Side-chain preferences of a minibinder against a Nudix hydrolase domain

The target is a Nudix hydrolase domain-containing protein from the Terrabacteria group. The site combines an aromatic patch on a helix, hydrophobic side chains on nearby strands, and arginine-rich loops.

Target sequence: MVVSAGLLLHRTGPSGPEVFLAHMGGPFWRNRPRAWSIPKGLVEAGEQPDATALREFAEEIGVPAPVGAADLTDLGEFRQASGKRVRVFAAAASGFSVDTVRSNTVRLELPRGSGRFVEVPEVDDARWVGVDQARELVVAGQVPALDALVALGS

The starting binder is an 89-residue helical miniprotein: EEELMQLLRDIVDVIPDHLDDFKRVFGEFAEVARTGTDEDVEAFARSKRPGMFSALYDVAKKNGIEYADALKTAADLYKYMSDKWFIYQ

Predicted complex (target, then binder):
């Protein structure tokens, strides 16, 4: 079973609750619906999911997460359409902002064995988004994580 | 670099138009693309009816590359996107 972990930052915005989302990078997602995601990545061997969420946020956004493990609320696991699972941790981060995303890249040899490479950023944009809009923008399997967050705040 | 990026855009554009076909045959396609010869992967494409293989043939012609190379590239791109793509669904 492949497990990822993600960090769902939230804050109170002028029109209600907002969440921090990342736009998936590279040509694969340009002009596509539901191309926004909670920052997340694969849990590595020997790593706890909360540590994964913090590490992947830093790698994908390019700045450290503005919270530590003690600030996290575990929302549980959410199943993707592929059957893969994402553990989602929420944290409040009212003062956090990012001007420019400096994501790590994935270096892809395409086709395999060709000696031809491209570097693709994992994330190419990140911003705060109102939760109602976020339900339309995120990967469909992540909408229940947004609902879980809202349920906690009520 | 620009030529490689254009190839990638052309291949990526095939995926959504044929998403059901990709989902249905991807396991077999990815394995043949990973372990097979150029002849094996082209034979696999000819033996299946999904329009995505015809679209990939057109992409290969447009970009001046061998059909097997377009097929292998599509398989590798889809594998790279597997977690992110199915999160989408």
């Amino acid at each position: 079973m492949v497990v990822s972990a993600g960090l769902l930052l939230h804050r109170t915005g002028p029109s209600g609750p907002e969440v921090f989302l990342a736009h998936m990078g590279g040509p694969f997602w340009r002009n596509r619906p539901r191309a926004w995601s909670i920052p997340k990545g694969l849990v590595e061997a020997g790593e706890q999911p909360d540590a994964t969420a913090l590490r992947e946020f830093a790698e994908e956004i390019g700045v450290p997460a503005p919270v530590g493990a003690a600030d996290l609320t575990d929302l549980g696991e959410f199943r993707q359409a592929s059957g893969k699972r994402v553990r989602v941790f929420a944290a409040a981060a009212s003062g956090f902002s990012v001007d420019t995303v400096r994501s790590n890249t994935v270096r892809l040899e395409l086709p395999r064995g060709s000696g031809r490479f491209v570097e693709v950023p994992e994330v190419d944009d990140a911003r705060w988004v109102g939760v109602d809009q976020a339900r339309e923008l995120v990967v469909a399997g992540q909408v229940p994580a947004l609902d879980a967050l809202v349920a906690l705040g009520s | 670099e620009e030529e490689l990026m254009q190839l990638l855009r052309d291949i990526v554009d095939v995926i959504p138009d044929h998403l059901d076909d990709f989902k249905r045959v991807f396991g077999e396609f990815a394995e043949v693309a990973r372990t097979g010869t150029d002849e094996d992967v082209e034979a696999f494409a000819r033996s299946k009816r999904p329009g995505m293989f015809s679209a990939l043939y057109d992409v290969a012609k447009k970009n001046g590359i061998e059909y097997a190379d377009a097929l292998k590239t599509a398989a590798d791109l889809y594998k790279y996107m597997s977690d992110k793509w199915f999160i989408y669904q």

All structures and binding effects here are computed, and none has been measured. Binder helices 1 and 4 initially cover target Pro27, Phe28, Leu110 and Val118, while the binder's C-terminal tail reaches target Trp29, Ser82 and Val139. Mutations are always in the binder, and each trial is made on and compared with the baseline, the best design so far.

Trial 1, D83V/Y88M, yields a binder predicted to be about equivalent to the start. Val83, on helix 4, gives up the aspartate's salt bridge to target Lys84. In the tail, Tyr88 lay against target Trp29, whereas Met88 meets target Met24 and Val139 and makes a backbone hydrogen bond to Gln80. The whole pose shifts, and the gains and losses may simply cancel. The baseline stays.

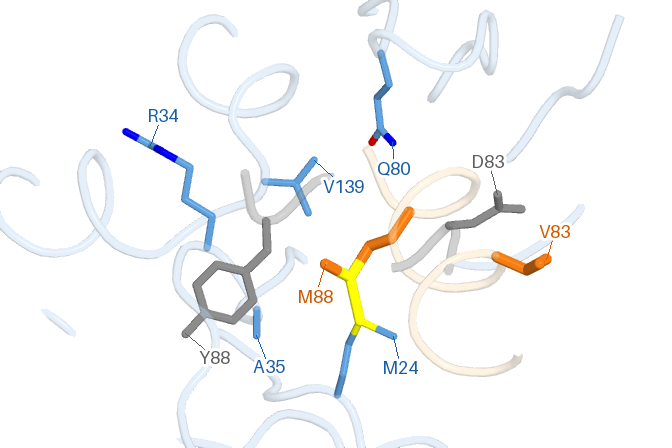
D83V/Y88M near target Met24, Gln80 and Val139, with the old binder laid onto the new pose, old side chains in gray, new ones in orange and target residues in blue. Here and below, any dashes link polar atoms that lie close in one sampled model; some don't hold up in repeat predictions, and the text doesn't count them.

Versus the baseline, V12I/Y80Q in trial 2 is predicted to bind far worse. Val12 on helix 1 and Tyr80 on helix 4 both touched target Phe28, and the tyrosine also reached target Val106. The mutant cannot be placed reliably, so there are no new contacts to read. Losing an aromatic ring from this hydrophobic patch is a plausible cause, though the larger isoleucine could contribute.

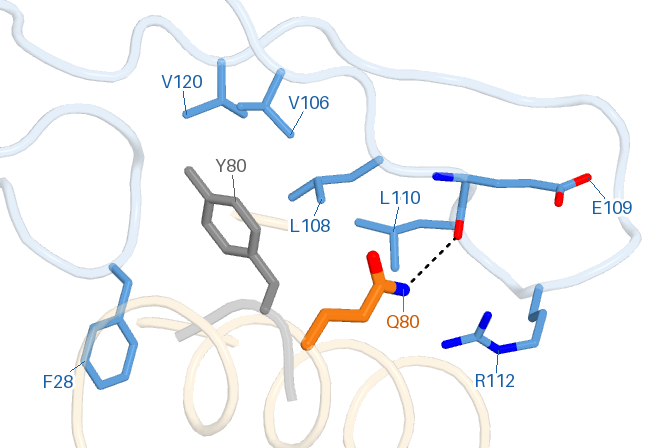
Y80Q with target Phe28, Val106, Leu108 and Leu110.

Trial 3 is mutant P16W/F86D, and predicted binding is greatly enhanced. Pro16, on helix 1, touched only target Arg32. Trp16 keeps that contact, adds target Trp29 and hydrogen bonds to the backbone of Phe28, a combination that suits a broad ring carrying an NH donor. In the tail, Asp86 lies against target Gln80 and Val139, where the phenylalanine met Ser82. Binder Glu3 also gains a salt bridge to target Arg116, although binder Asp83 loses its own to target Lys84. The credit cannot be divided, and both mutations enter the baseline.

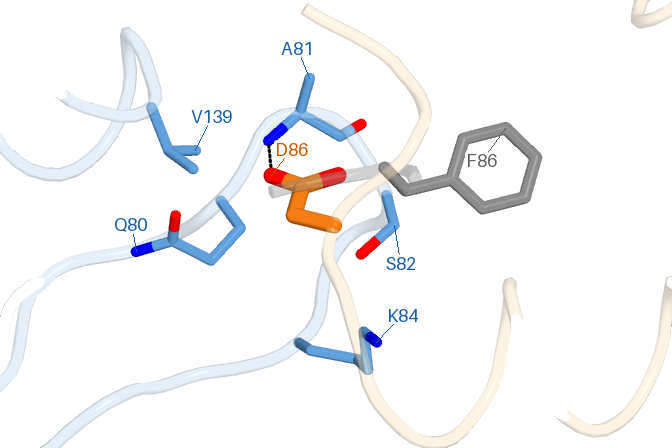
F86D with target Gln80, Ala81, Ser82 and Val139.

In the presence of D83N, trial 4, modelled binding appears unaffected. Both aspartate and asparagine make a backbone hydrogen bond to target Lys84. With the salt bridge already gone, the charge at this end of helix 4 seems dispensable. The mutation is not kept.

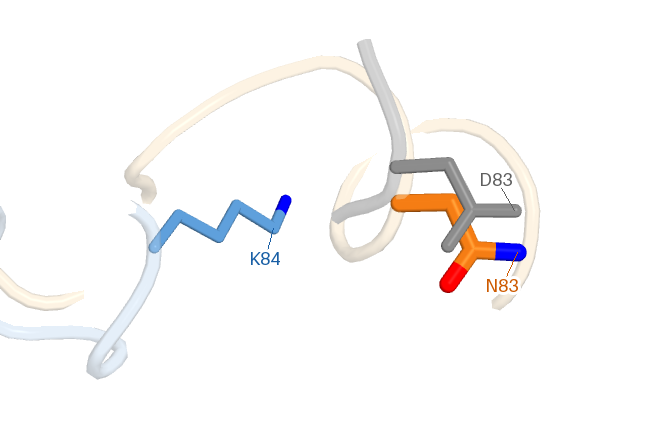
D83N beside target Lys84.

D69A, applied in trial 5, yields a binder predicted to be tighter. This helix 4 position rests against target Pro111 before and after. Alanine probably suits the nonpolar proline ring better than a carboxylate, which is costly to shield from water, and it also favors a helix. Elsewhere, binder Asp76 gains packing with target Arg112, and binder Trp85 with target Ser37. D69A joins the baseline.

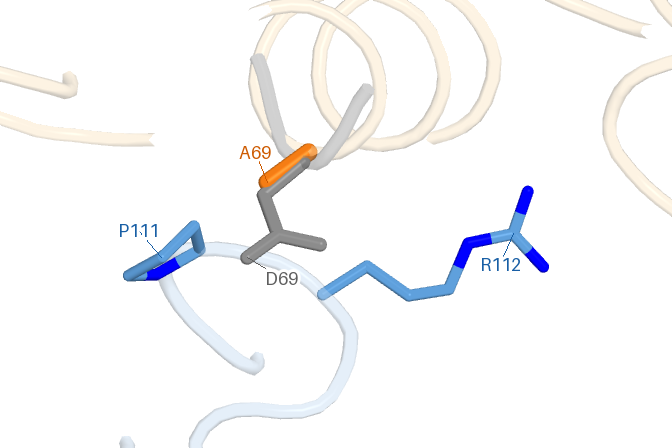
D69A with target Pro111 and Arg112.

Against that baseline, M5W/I87F in trial 6 is expected to bind about equally well. On helix 1, Trp5 retains the methionine's contacts with target Pro27 and Val118 and extends to Val120. In the tail, Phe87 loses the isoleucine's hold on target Trp29 and finds no steady partner. One change may offset the other, and neither is carried forward.

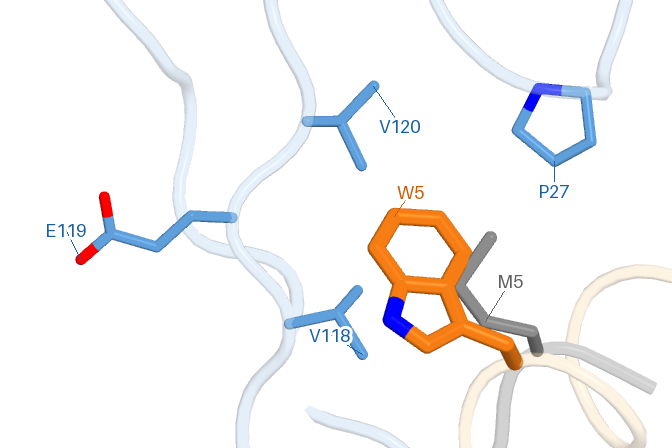
M5W with target Pro27, Val118 and Val120.

Trial 7 is mutant D86N/Q89I, with predicted binding diminished. Asp86 sat against target Gln80 and Val139, but Asn86 only grazes that neighborhood. The terminal Gln89 touched target Arg34 and Val139 and hydrogen bonded to the backbone of Ala140. Isoleucine has no side-chain group for such a bond and makes no lasting contact. Both changes seem to loosen the tail, so either could be responsible.

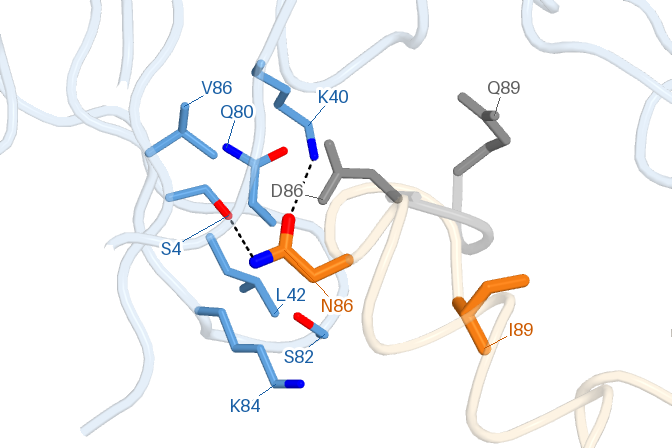
D86N/Q89I with target Lys40, Gln80, Ser82 and Lys84.

With W16E/K72W in trial 8, computed binding appears greatly diminished. Glu16 forms a salt bridge with target Arg32 but gives up the tryptophan's contacts with target Trp29 and the Phe28 backbone. Trp72, on helix 4, lies along target Arg112 as the lysine did. Binder Trp85 also comes off target Trp29. An ion pair seems a poor substitute for the aromatic packing, although the effect of Trp72 is not isolated.

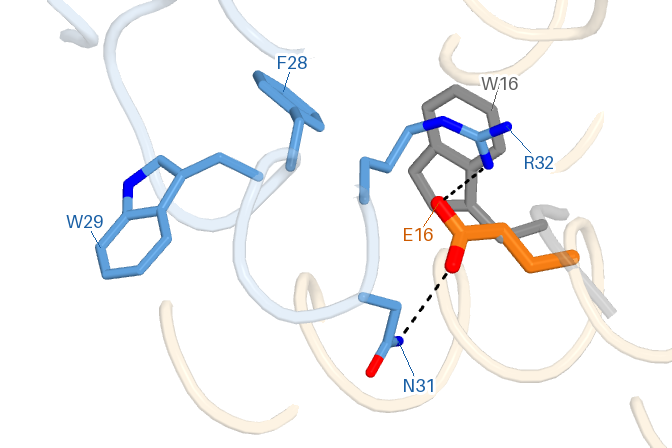
W16E with target Phe28, Trp29 and Arg32.

Trial 9 applies A69L/K72Y and yields a binder predicted to be looser. Leu69 still touches target Pro111, and Tyr72 still touches target Arg112. Around them, however, binder Leu4, Ile65 and Asp76 lose packing with target Leu110, Pro111 and Arg112, respectively. The added bulk may keep this target loop from settling against the binder.

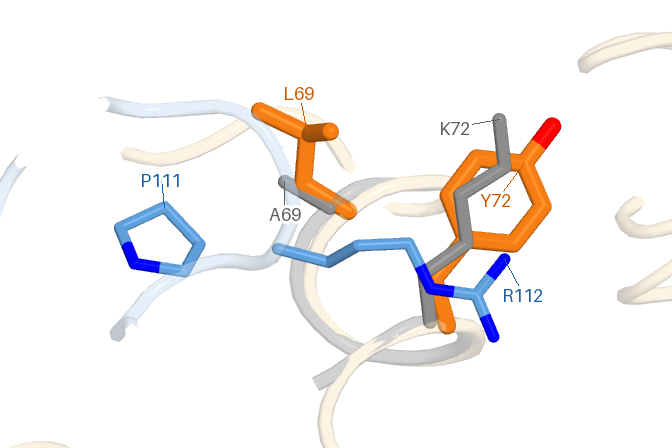
A69L/K72Y with target Pro111 and Arg112.

Versus the baseline, A69G/D83E in trial 10 is modelled to bind about as well. Without the alanine's methyl group, Gly69 only brushes target Pro111 and Arg112. Glu83 makes a backbone hydrogen bond to target Lys84, which Asp83 hardly reaches in this baseline. The changes may be minor or may compensate for each other, and neither is kept.

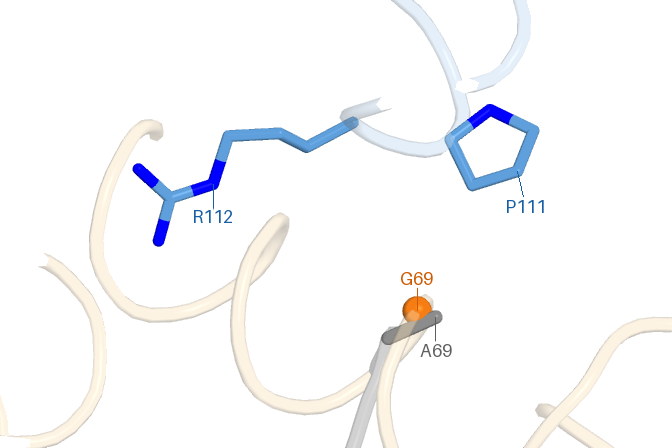
A69G with target Pro111 and Arg112.

Trial 11 is mutant L7Y/D76W, and predicted binding is diminished. Tyr7, on helix 1, meets the same target residues as the leucine, Leu110 and Pro111. Trp76, on helix 4, touches target Leu108 and Arg112 but cannot make the aspartate's salt bridge to that arginine. Binder Ala33 also loses a backbone hydrogen bond to target Arg112, and binder Ala69 leaves target Pro111. Lost charge pairing and crowding are both reasonable explanations.

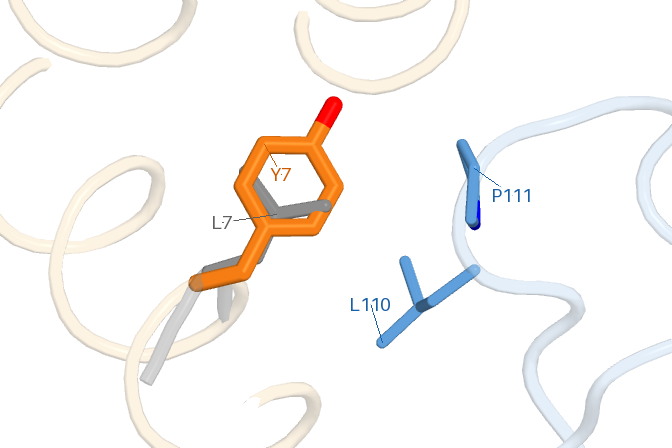
L7Y with target Leu110 and Pro111.

In the presence of R9K/A43E, trial 12, predicted binding appears unaffected. Lys9, on helix 1, stays against target Arg30 and adds a contact with Pro27, but like the arginine it brings a positive charge to a positive neighbor. Position 43, on helix 2, has no steady target contact with either side chain. The baseline is unchanged.

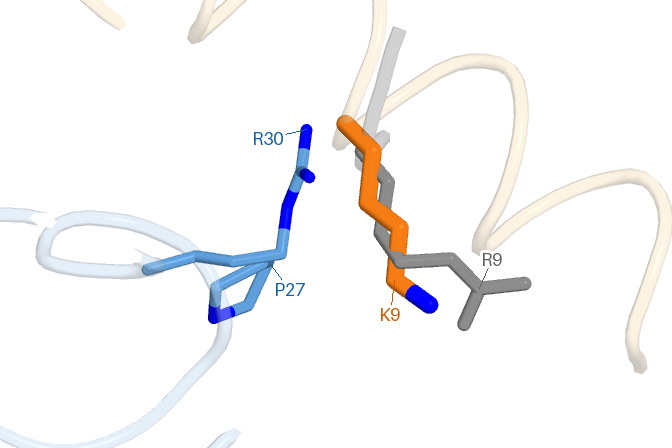
R9K with target Pro27 and Arg30.

L77I/D83N, applied in trial 13, yields a tighter binder in the prediction. On helix 4, Leu77 rested against target Leu108 and Leu110, whereas Ile77 only skims Phe28 and Leu110. Asn83 turns a marginal contact with target Lys84 into a backbone hydrogen bond. Target Phe28 gains binder Trp85 as a partner and loses binder Leu8. These contacts do not clearly explain the gain. D83N alone was neutral in trial 4, which hints at a role for Ile77, but that was a different background. Both mutations join the baseline.

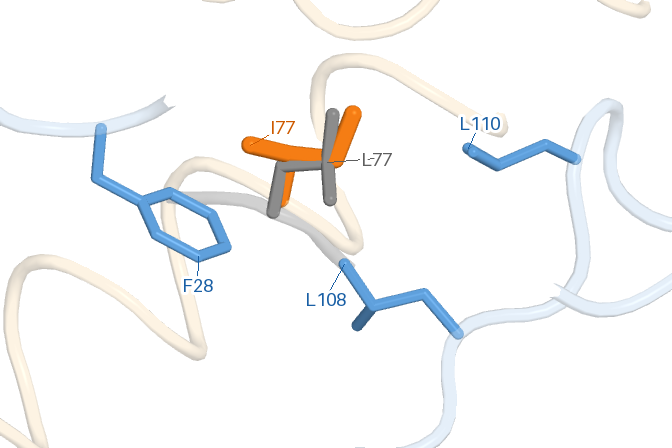
L77I with target Phe28, Leu108 and Leu110.

Compared with the new baseline, L7R in trial 14 is predicted to bind about equally well. Arg7 keeps the contact with target Pro111 and exchanges the leucine's packing against target Leu110 for a hydrogen bond to its backbone. It also sits near target Arg116, where repulsion may cancel any benefit. The binder keeps Leu7.

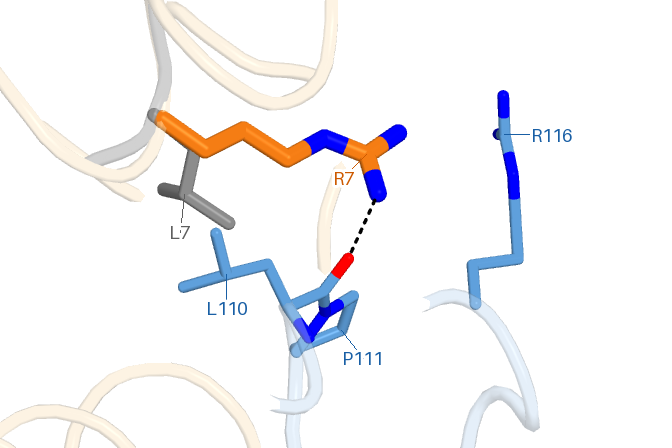
L7R with target Leu110, Pro111 and Arg116.

Trial 15 is mutant A69W/W85V, with computed binding greatly diminished. Trp69 reaches beyond target Pro111 to Arg116, and that arginine loses its salt bridge with binder Glu3. In the tail, Val85 keeps target Met24 and Trp29 and adds Val139, but lacks the tryptophan's contact with Phe28. Binder Tyr80 also loses a hydrogen bond to target Glu122. Too much bulk at 69, too little at 85, or both could account for the drop.

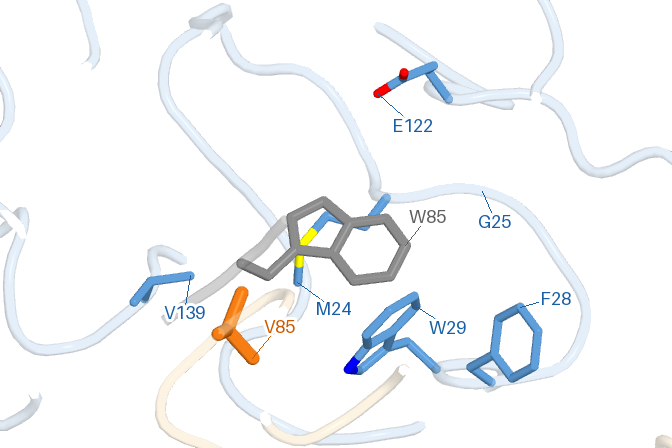
W85V with target Met24, Phe28, Trp29 and Val139.

With D86Y alone, trial 16, modelled binding appears much weaker. In this baseline Asp86 touches target Gln80 and Val139 and hydrogen bonds to the backbones of Ala81 and Ser82. Tyr86 lies against target Ser82 and Val139 without those bonds, and binder Asp76, Tyr80 and Trp85 lose contacts too. This target loop likely prefers a compact carboxylate, which also fits the results with phenylalanine and asparagine here.

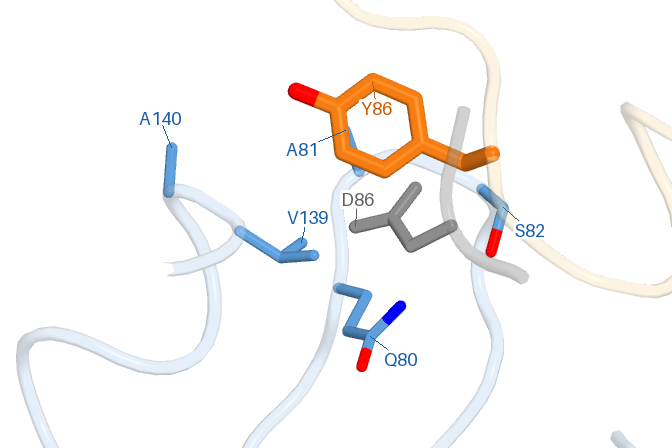
D86Y with target Gln80, Ala81, Ser82 and Val139.

The best design overall is the one from trial 13, carrying P16W/D69A/L77I/D83N/F86D. It is predicted to bind far better than the start, with a confidently modelled interface.

Final sequence: EEELMQLLRDIVDVIWDHLDDFKRVFGEFAEVARTGTDEDVEAFARSKRPGMFSALYDVAKKNGIEYAAALKTAADIYKYMSNKWDIYQ

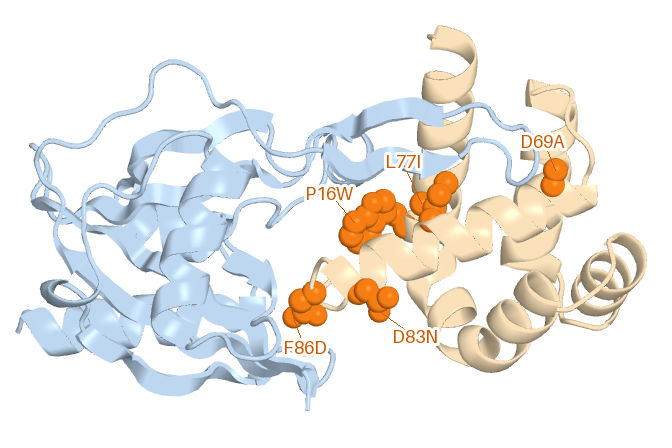
The whole final complex, with the target in pale blue, the binder in pale orange and the side chains that differ from the start as orange spheres.

For this target, the predictions favor aromatic coverage of its Phe28 and Trp29, supplied by binder Trp16, Tyr80 and Trp85 with support from Val12, Met81 and Ile87. Every variant that removes one of those rings is predicted to bind far worse, though each carries a second mutation. Binder Leu4, Met5 and Leu8 extend the hydrophobic face over target Pro27, Leu110 and Val118.

Among polar residues, the clearest predicted preference is for aspartate at binder position 86, with Gln89 probably helping to hold the tail. In the model, binder Glu3, Asp13 and Asp76 pair with target Arg116, Arg30 and Arg112, respectively, and binder Lys84 pairs with target Glu60 and Glu122. The predictions also favor a small, uncharged residue at binder position 69, and Ile77 together with Asn83, while binder positions 5, 7, 9, 43 and 83 appear to tolerate some variation. They argue against crowding the target's Pro111 and Arg112 with large side chains, trading the binder's central aromatics for smaller or polar residues, and putting an aromatic ring at binder position 86.